# A helical minibinder for a Tribolium castaneum UPAR/Ly6 domain-containing protein

The starting design is a 93-residue minibinder that lays its first helix across the UPAR/Ly6 domain-containing protein of Tribolium castaneum. Every structure and every effect on binding described here is computed, not measured.

Target: MARVYSLKCYYCGSENCESPSEDNCDEEETYCVAVKIDPEKKDTDYVTAMGCATENIAKSTCRDVKQRGEGNCYDCQEDLCNEKLPELK

Starting design: SAEAQRLKRIGFYIHLFAIQFYAGDPKSKDLKEIMELAEKLASGEISKAEAERLLRLKAKYGDAFIDFVDEDLKYFLSEKEREAIINFVRRNN

Computed backbone of the complex, before any changes:
Amino acid sequence: MARVYSLKCYYCGSENCESPSEDNCDEEETYCVAVKIDPEKKDTDYVTAMGCATENIAKSTCRDVKQRGEGNCYDCQEDLCNEKLPELK
Amino acid sequence: SAEAQRLKRIGFYIHLFAIQFYAGDPKSKDLKEIMELAEKLASGEISKAEAERLLRLKAKYGDAFIDFVDEDLKYFLSEKEREAIINFVRRNN
């Protein structure tokens, strides 16, 4: 019986997203995500995140962020694919 | 450890949930406080008082937060833990 391959993603909570750590995802977490928003529209004090996510969380987060136009988000399904924060615009 | 990893994931998902609701309420002053408390949870450095504060802030989102707990945190929280959180949200909403 082959062991289920687990995805590996870069992880960053709210700080130091320029040097994120590596994290092994749980079985249900088949996506990596990276998100950046500009909550005060000041082009400073961004809110950022990177990490493992379930499909539901990845898709709902990126859908909502992208609809506003003042942030960006992507998801992906390869090891360490979320290395860079998305560009705003 | 397994417990440290579990807390990290719960905190991160709460962080992502806050970002989703920021998208719907860009002027919320609570976003920064929720993010800071979620990071403390994720790092295992949250106090009991801070955890209660985080839940009170999340209770403002009512059914949306209950759905999130049931659907997205079920992999990290026991049924008993989820019931406790949901009951707290219902009492404070």

At one end of helix 1, the binder's Lys8 and Arg9 pair with acidic target residues. Further along, its Phe12 and Ile19 rest on the target's strands, while its Tyr13, Leu16, Gln20 and Ala23 meet a target helix. Binder helices 2 and 4 add flanking contacts.

## Trial 1: L16F

The binder's Leu16, midway along helix 1, rests against target Ile57. For the L16F variant, the interface is predicted to bind far worse. No reliable pose emerges, suggesting that a rigid aromatic ring does not fit the space leucine fills.

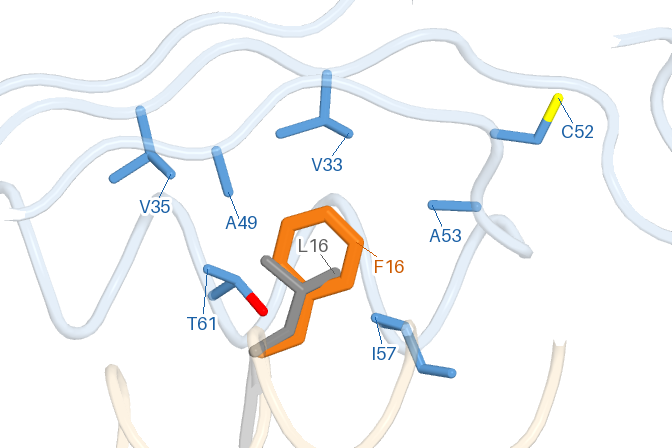
L16F near target Val33, Val35 and Ile57, with the old side chain gray, the new one orange and target residues blue. The close-ups each come from a single predicted structure, whose polar contacts are dashed; the text follows the consensus of the predictions, so the two can differ.

## Trial 2: Y22F+D72E

The binder's Tyr22 touches target Ile37 and Pro39, hydrogen-bonding to the latter's backbone. Its Asp72, on helix 4, bonds to target Asn56 and touches Ile57. Variant Y22F+D72E behaves as a poorer binder in the prediction. Phe22 only grazes target Arg68, and the longer Glu72 keeps Ile57 but loses Asn56. Either lost hydrogen bond could contribute.

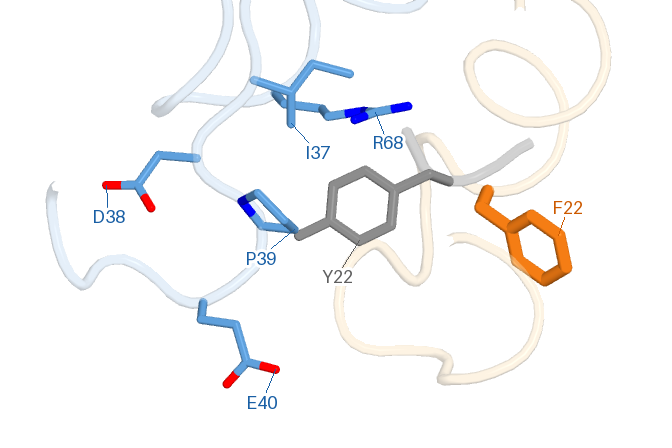
Y22F near target Ile37, Pro39 and Arg68.

## Trial 3: F21M+A23V

On helix 1, Phe21 has no lasting target contact, while Ala23 touches target Arg68 and forms a backbone hydrogen bond with it. F21M+A23V helps predicted binding and becomes the current lead. Val23 keeps those interactions and adds target Ile37, Asp64 and Val65; Met21 stays off the interface. Valine probably fills space that alanine left empty, although neither mutation is tested alone.

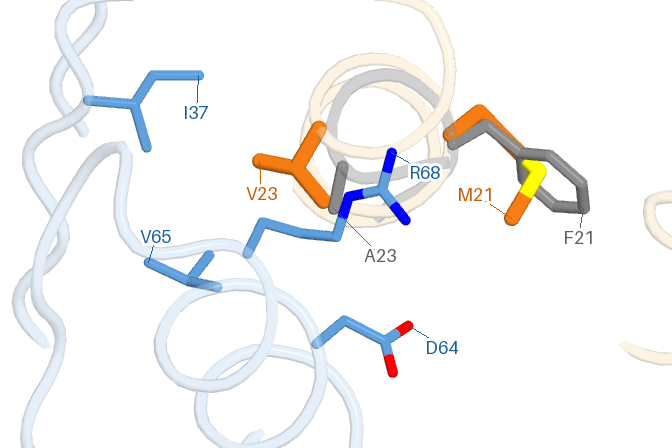
A23V and F21M with target Ile37, Asp64, Val65 and Arg68.

## Trial 4: F12K+F68W+D72Q

The binder's Phe12 covers target Tyr11, Val33, Ala49, Met50 and Gly51. On helix 4, Phe68 and Asp72 touch target Ile57, and Asp72 bonds to Asn56. F12K+F68W+D72Q is expected to weaken binding greatly. The pose shifts, with Lys12 pairing with target Asp23 and Glu29. Trp68 still meets Ile57, but Gln72 makes only faint contact. The new salt bridges seem a poor exchange for covering a largely nonpolar patch.

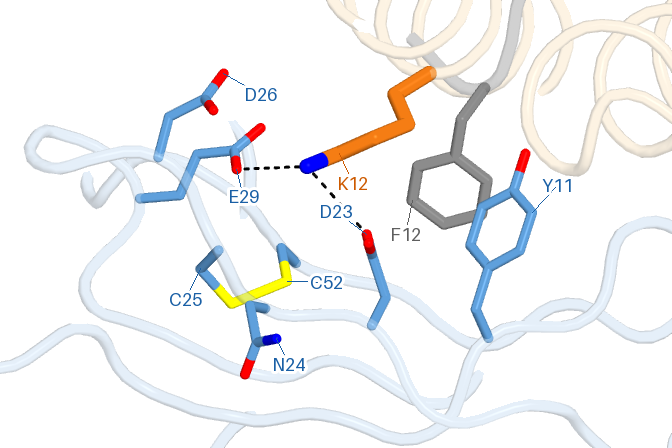
F12K near target Tyr11, Asp23 and Glu29.

## Trial 5: P26R+E71S+D72V

The binder's loop residue Pro26 touches target Pro39; its Glu71 brushes target Asn56, and its Asp72 holds Asn56 and Ile57. The modelled interface binds far worse with P26R+E71S+D72V. Arg26 reaches target Glu70 and the Asp38 backbone, but Ser71 and Val72 make no steady contact. Releasing the target helix may cost more than arginine gains.

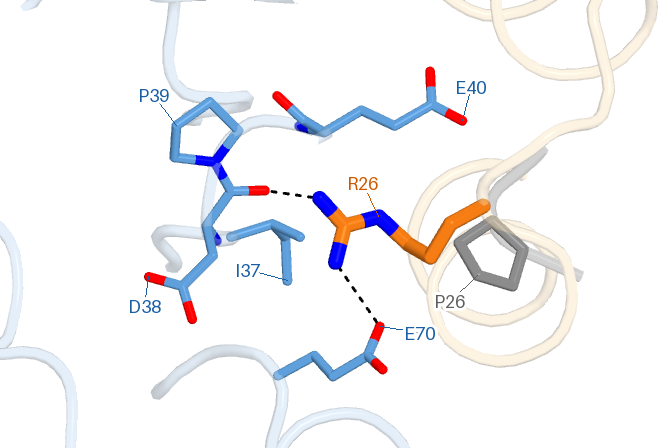
P26R near target Asp38, Pro39 and Glu70.

## Trial 6: Q5M+K8P

Early in helix 1, Gln5 hydrogen-bonds to target Asp23, while Lys8 forms a salt bridge with it and leans on target Tyr11. Variant Q5M+K8P is predicted to be a severely compromised binder, with no dependable placement. Neither replacement offers a good partner for aspartate, and proline may also distort the helix.

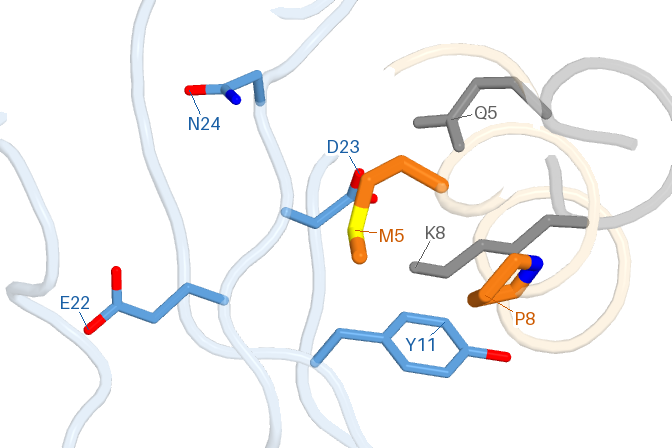
K8P and Q5M near target Tyr11 and Asp23.

## Trial 7: Y13E+L16Y

The binder's Tyr13 bonds to target Glu29 and the Thr54 backbone and touches Ala53, Thr54 and Ile57. Its Leu16 also meets target Ile57. Y13E+L16Y strongly hinders predicted binding, and the pose is uncertain. Glutamate would bring like charge toward target Glu29, while tyrosine at 16 probably repeats phenylalanine's crowding.

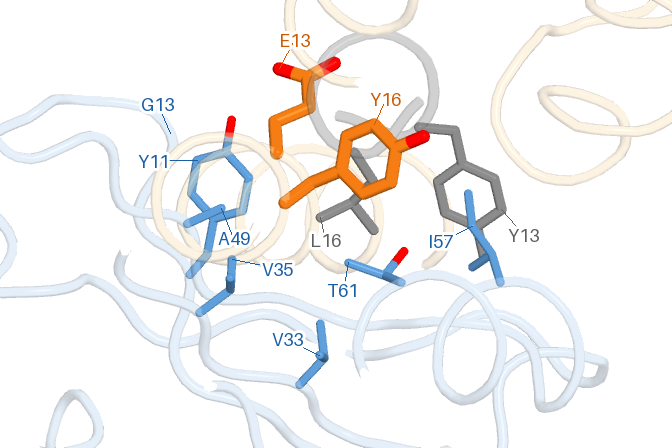
Y13E and L16Y, laid onto the earlier design's pose, near target Val33, Val35 and Ile57.

## Trial 8: F12Q

The binder's Phe12 lies on the strand surface around target Ala49, Met50 and Gly51. F12Q is expected to weaken binding sharply, and the complex cannot be modelled with confidence. This single mutation shows that the position matters in itself. A flat, nonpolar ring probably covers these strands far better than a flexible amide.

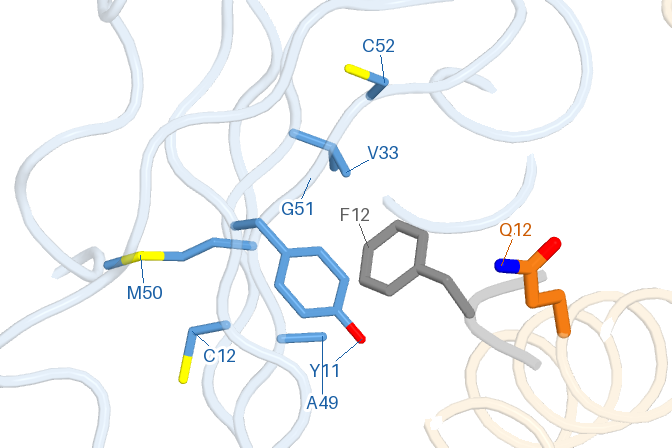
F12Q, laid onto the earlier design's pose, near target Tyr11, Ala49 and Gly51.

## Trial 9: E39L

Glu39, on binder helix 2, sits against target Gly13. For the E39L variant, the interface is predicted to bind better, making it the current lead. Leu39 touches both Gly13 and Ser14 of the target. An uncharged side chain may settle more easily against this loop.

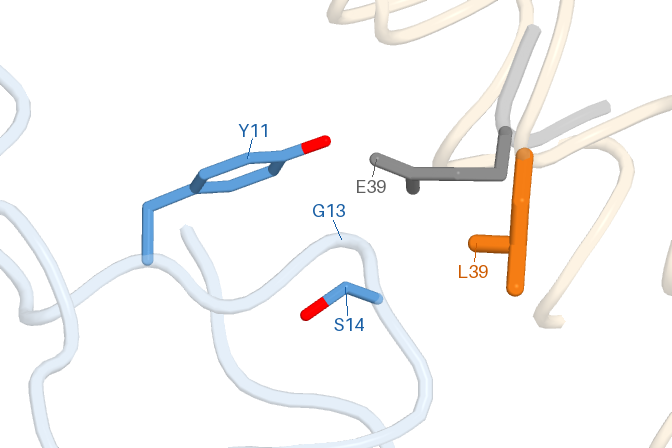
E39L near target Tyr11, Gly13 and Ser14.

## Trial 10: F12M+Y13V+F76L

The binder's Phe12 covers the target's strands, and its Tyr13 engages target Glu29, Thr54 and Ile57. Phe76, on helix 4, skims target Asp26 and Glu29. Variant F12M+Y13V+F76L behaves as a much weaker binder in the model, without a trustworthy pose. Greasy side chains alone appear insufficient, but with three rings removed together, no single loss can be blamed.

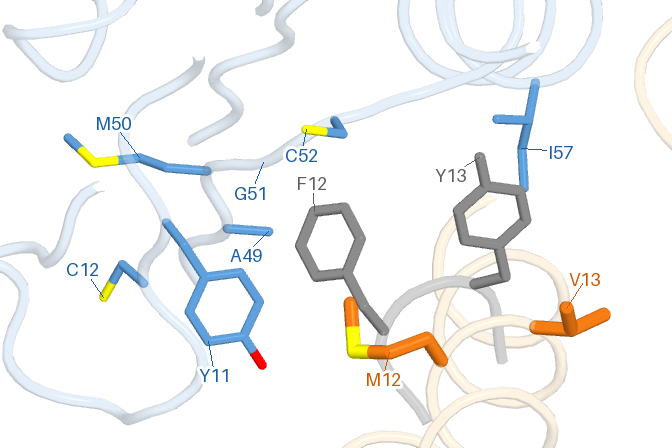
F12M and Y13V, laid onto the earlier design's pose, near target Tyr11, Gly51 and Ile57.

## Trial 11: Q20R+L39T

The binder's Gln20 hydrogen-bonds to target Ser60 and Thr61 and touches Asp64; its Leu39 meets target Gly13 and Ser14. Q20R+L39T greatly hinders predicted binding. Arg20 trades both hydrogen bonds for a salt bridge to target Asp64, close to the like-charged Arg63, and Thr39 bonds to the Gly13 backbone. Binder positions 12, 13 and 16 each lose a contact, suggesting looser central packing, though the responsible mutation is unclear.

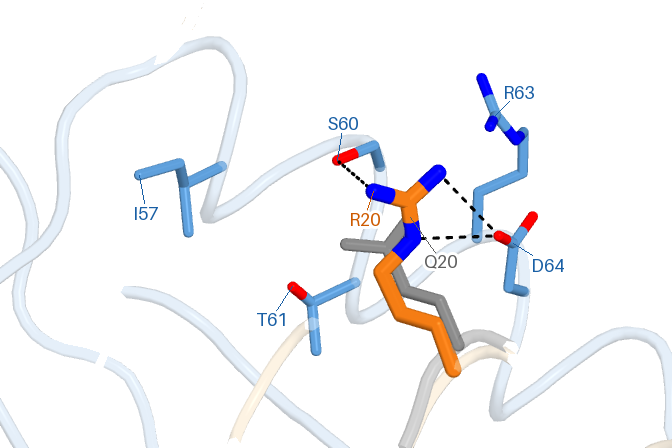
Q20R near target Ser60, Thr61, Arg63 and Asp64.

## Trial 12: D72Q+F76L

On helix 4, Asp72 bonds to target Asn56 and touches Ile57, while Phe76 skims target Asp26 and Glu29. D72Q+F76L is expected to weaken binding. Gln72 bonds to the Ile57 backbone instead, Leu76 only brushes Asp26, and the binder's Tyr13 and Leu16 lose contacts. Like glutamate, glutamine may be too long for the Asn56 bond.

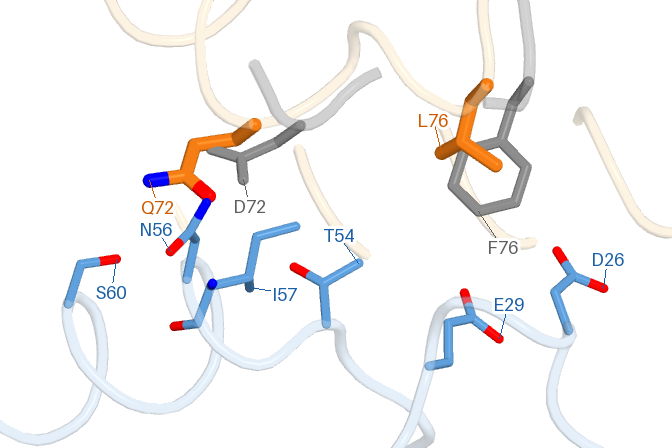
D72Q and F76L near target Asp26, Asn56 and Ile57.

## Trial 13: M35A+K40R

On helix 2, Met35 reaches target Val47, while Lys40 has no regular target partner. The interface of M35A+K40R is predicted to bind far worse. Neither new side chain holds on to the target. Losing methionine's nonpolar reach is the likelier cause, although that contact alone hardly explains so large a drop.

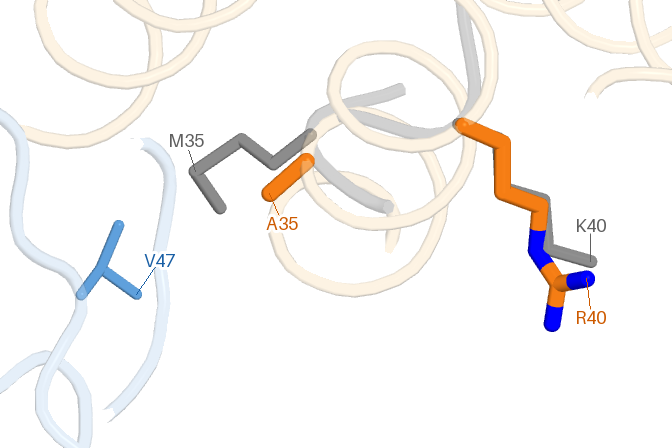
M35A and K40R with target Val47.

## Trial 14: Y22L+K58L+D72N

The binder's Tyr22 touches target Pro39, its Lys58 on helix 3 is off the interface, and its Asp72 engages target Asn56 and Ile57. Variant Y22L+K58L+D72N is predicted to be an improved binder and becomes the current lead. Leu22 and Asn72 preserve those contacts, Leu58 makes none, and binder Lys27 now meets target Glu40. Asparagine retains aspartate's length without its charge, but the contacts do not reveal which mutation helps.

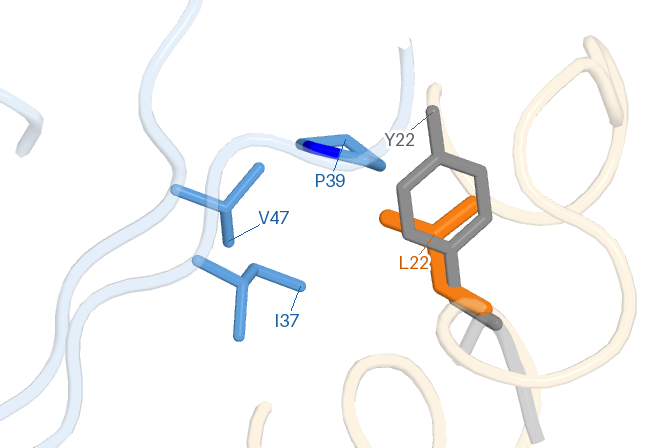
Y22L near target Ile37, Pro39 and Val47.

## Trial 15: Q20R+N72D+Y75F

The binder's Gln20 bonds to target Ser60 and Thr61, its Asn72 bonds to target Asn56, and its Tyr75 on helix 4 touches target Glu28. Q20R+N72D+Y75F is roughly binding-neutral in the prediction and is not retained. Arg20 again pairs with target Asp64 near Arg63, Asp72 keeps Asn56, and Phe75 touches Glu28 and Thr54. Arginine can thus be tolerated at 20, so it may not by itself explain trial 11.

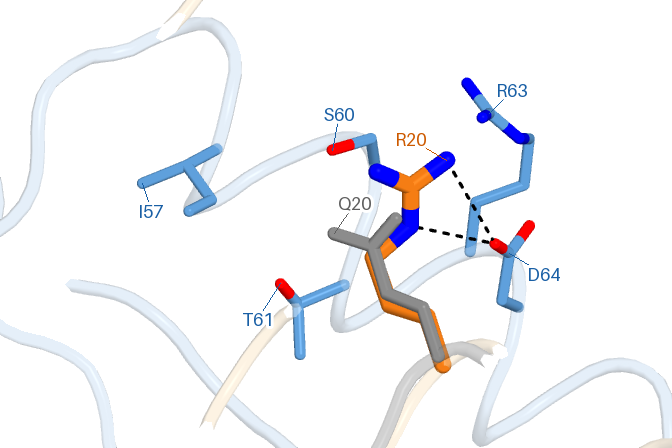
Q20R beside target Ser60, Thr61, Arg63 and Asp64.

## Trial 16: L16R+E71I

The binder's Leu16 rests against target Ile57, and its Glu71 brushes target Asn56. L16R+E71I is expected to weaken binding markedly. Arg16 keeps Ile57 and bonds to the target's Cys52 backbone, while Ile71 stays marginal. Binder positions 15, 19 and 23 lose contacts, as though a bulkier, charged residue at 16 unseats the helix.

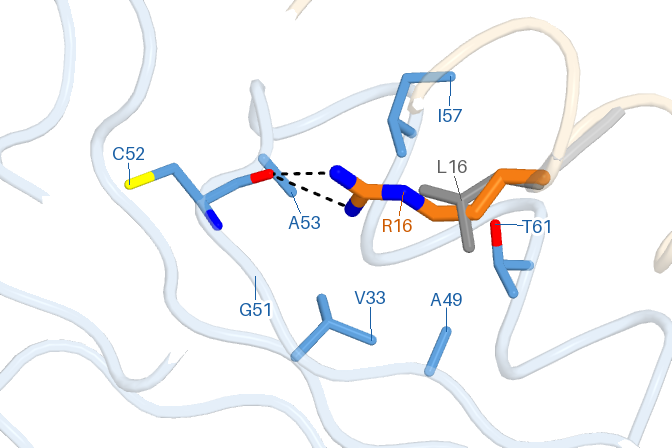
L16R near target Val33, Cys52 and Ile57.

## Trial 17: K27R+L39E

The binder's loop residue Lys27 touches target Glu40, and its Leu39 touches target Gly13. For K27R+L39E, the modelled interface binds about the same, and the current lead stays. Arg27 adds a salt bridge to Glu40, while Glu39 keeps Gly13. The bridge may offset the loss of leucine, or leucine may matter less in this background.

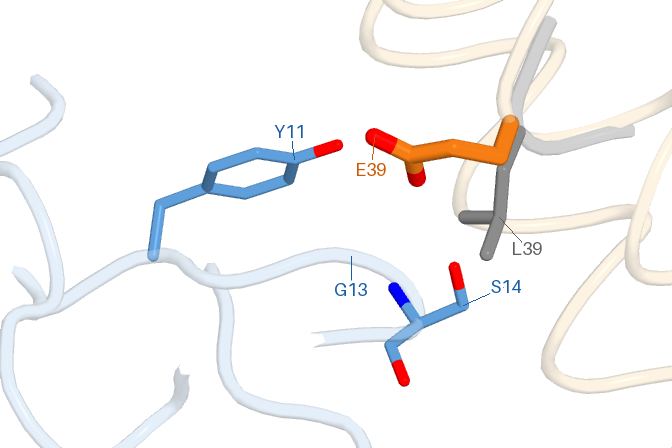
L39E near target Tyr11, Gly13 and Ser14.

## Trial 18: K32Q

Lys32, on binder helix 2, forms a salt bridge with target Glu40. Variant K32Q is predicted to be about equivalent to the current lead and is not carried forward. Gln32 scarcely reaches Glu40, while binder Leu39 regains target Ser14. The bridge probably contributes little, as is common for charge pairs at an interface's edge.

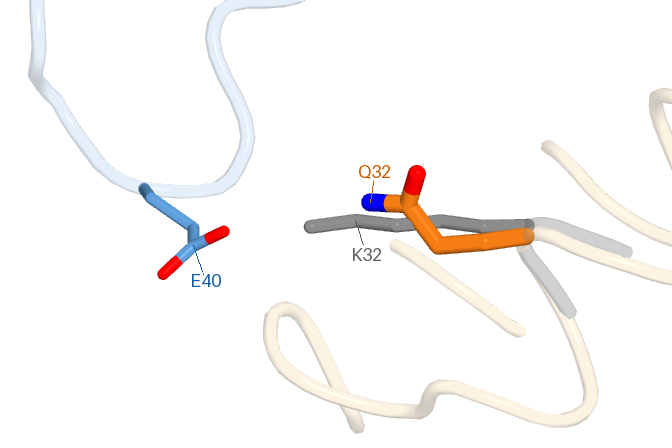
K32Q beside target Glu40.

## Trial 19: Q5M+A42D

The binder's Gln5 hydrogen-bonds to target Asp23, and its Ala42 on helix 2 grazes target Tyr11. Q5M+A42D hinders predicted binding. Met5 only skims Asp23; Asp42 bonds to Tyr11, but binder Leu39 loses target Gly13. The new hydrogen bond apparently fails to repay these losses.

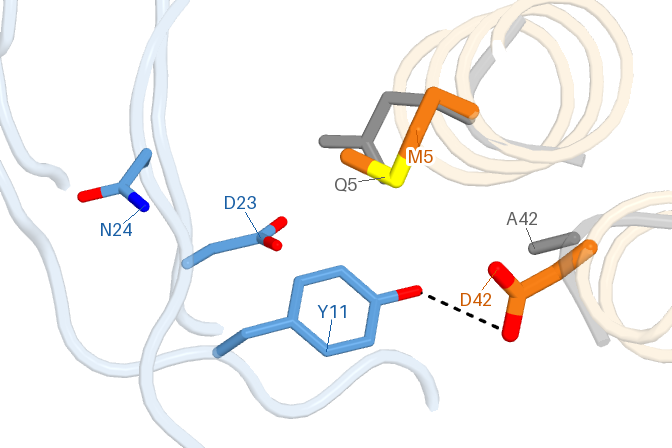
Q5M and A42D near target Tyr11 and Asp23.

## What the target wants from a binder

The best design, from trial 14, carries F21M+Y22L+A23V+E39L+K58L+D72N and is predicted to bind far better than the start, with a confidently modelled interface.

Final design: SAEAQRLKRIGFYIHLFAIQMLVGDPKSKDLKEIMELALKLASGEISKAEAERLLRLLAKYGDAFIDFVDENLKYFLSEKEREAIINFVRRNN

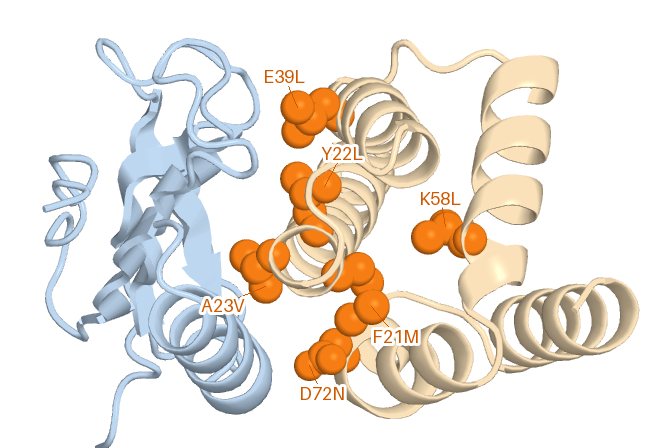
The final complex, with the target pale blue, the binder pale orange and side chains that differ from the start as orange spheres.

The predictions favor keeping the center of binder helix 1 intact. Single mutations support phenylalanine at 12, over the target's strands, and leucine at 16, against target Ile57. Combined mutations suggest keeping Tyr13 for target Glu29 and Thr54, and Gln5 and Lys8 for target Asp23, which binder Arg9 also engages.

Around this center, the predictions favor nonpolar side chains: Val23 between target Ile37 and Val65, Leu22 on target Pro39, Met35 on target Val47 and, less firmly, Leu39 on target Gly13. Binder position 72 appears to need a short polar residue, asparagine or aspartate, to bond with target Asn56.

The changes to avoid are bulk at binder position 16, loss of the rings at 12 and 13, and proline within helix 1. No variant that adds a salt bridge improves predicted binding, so close packing looks the better investment on this surface.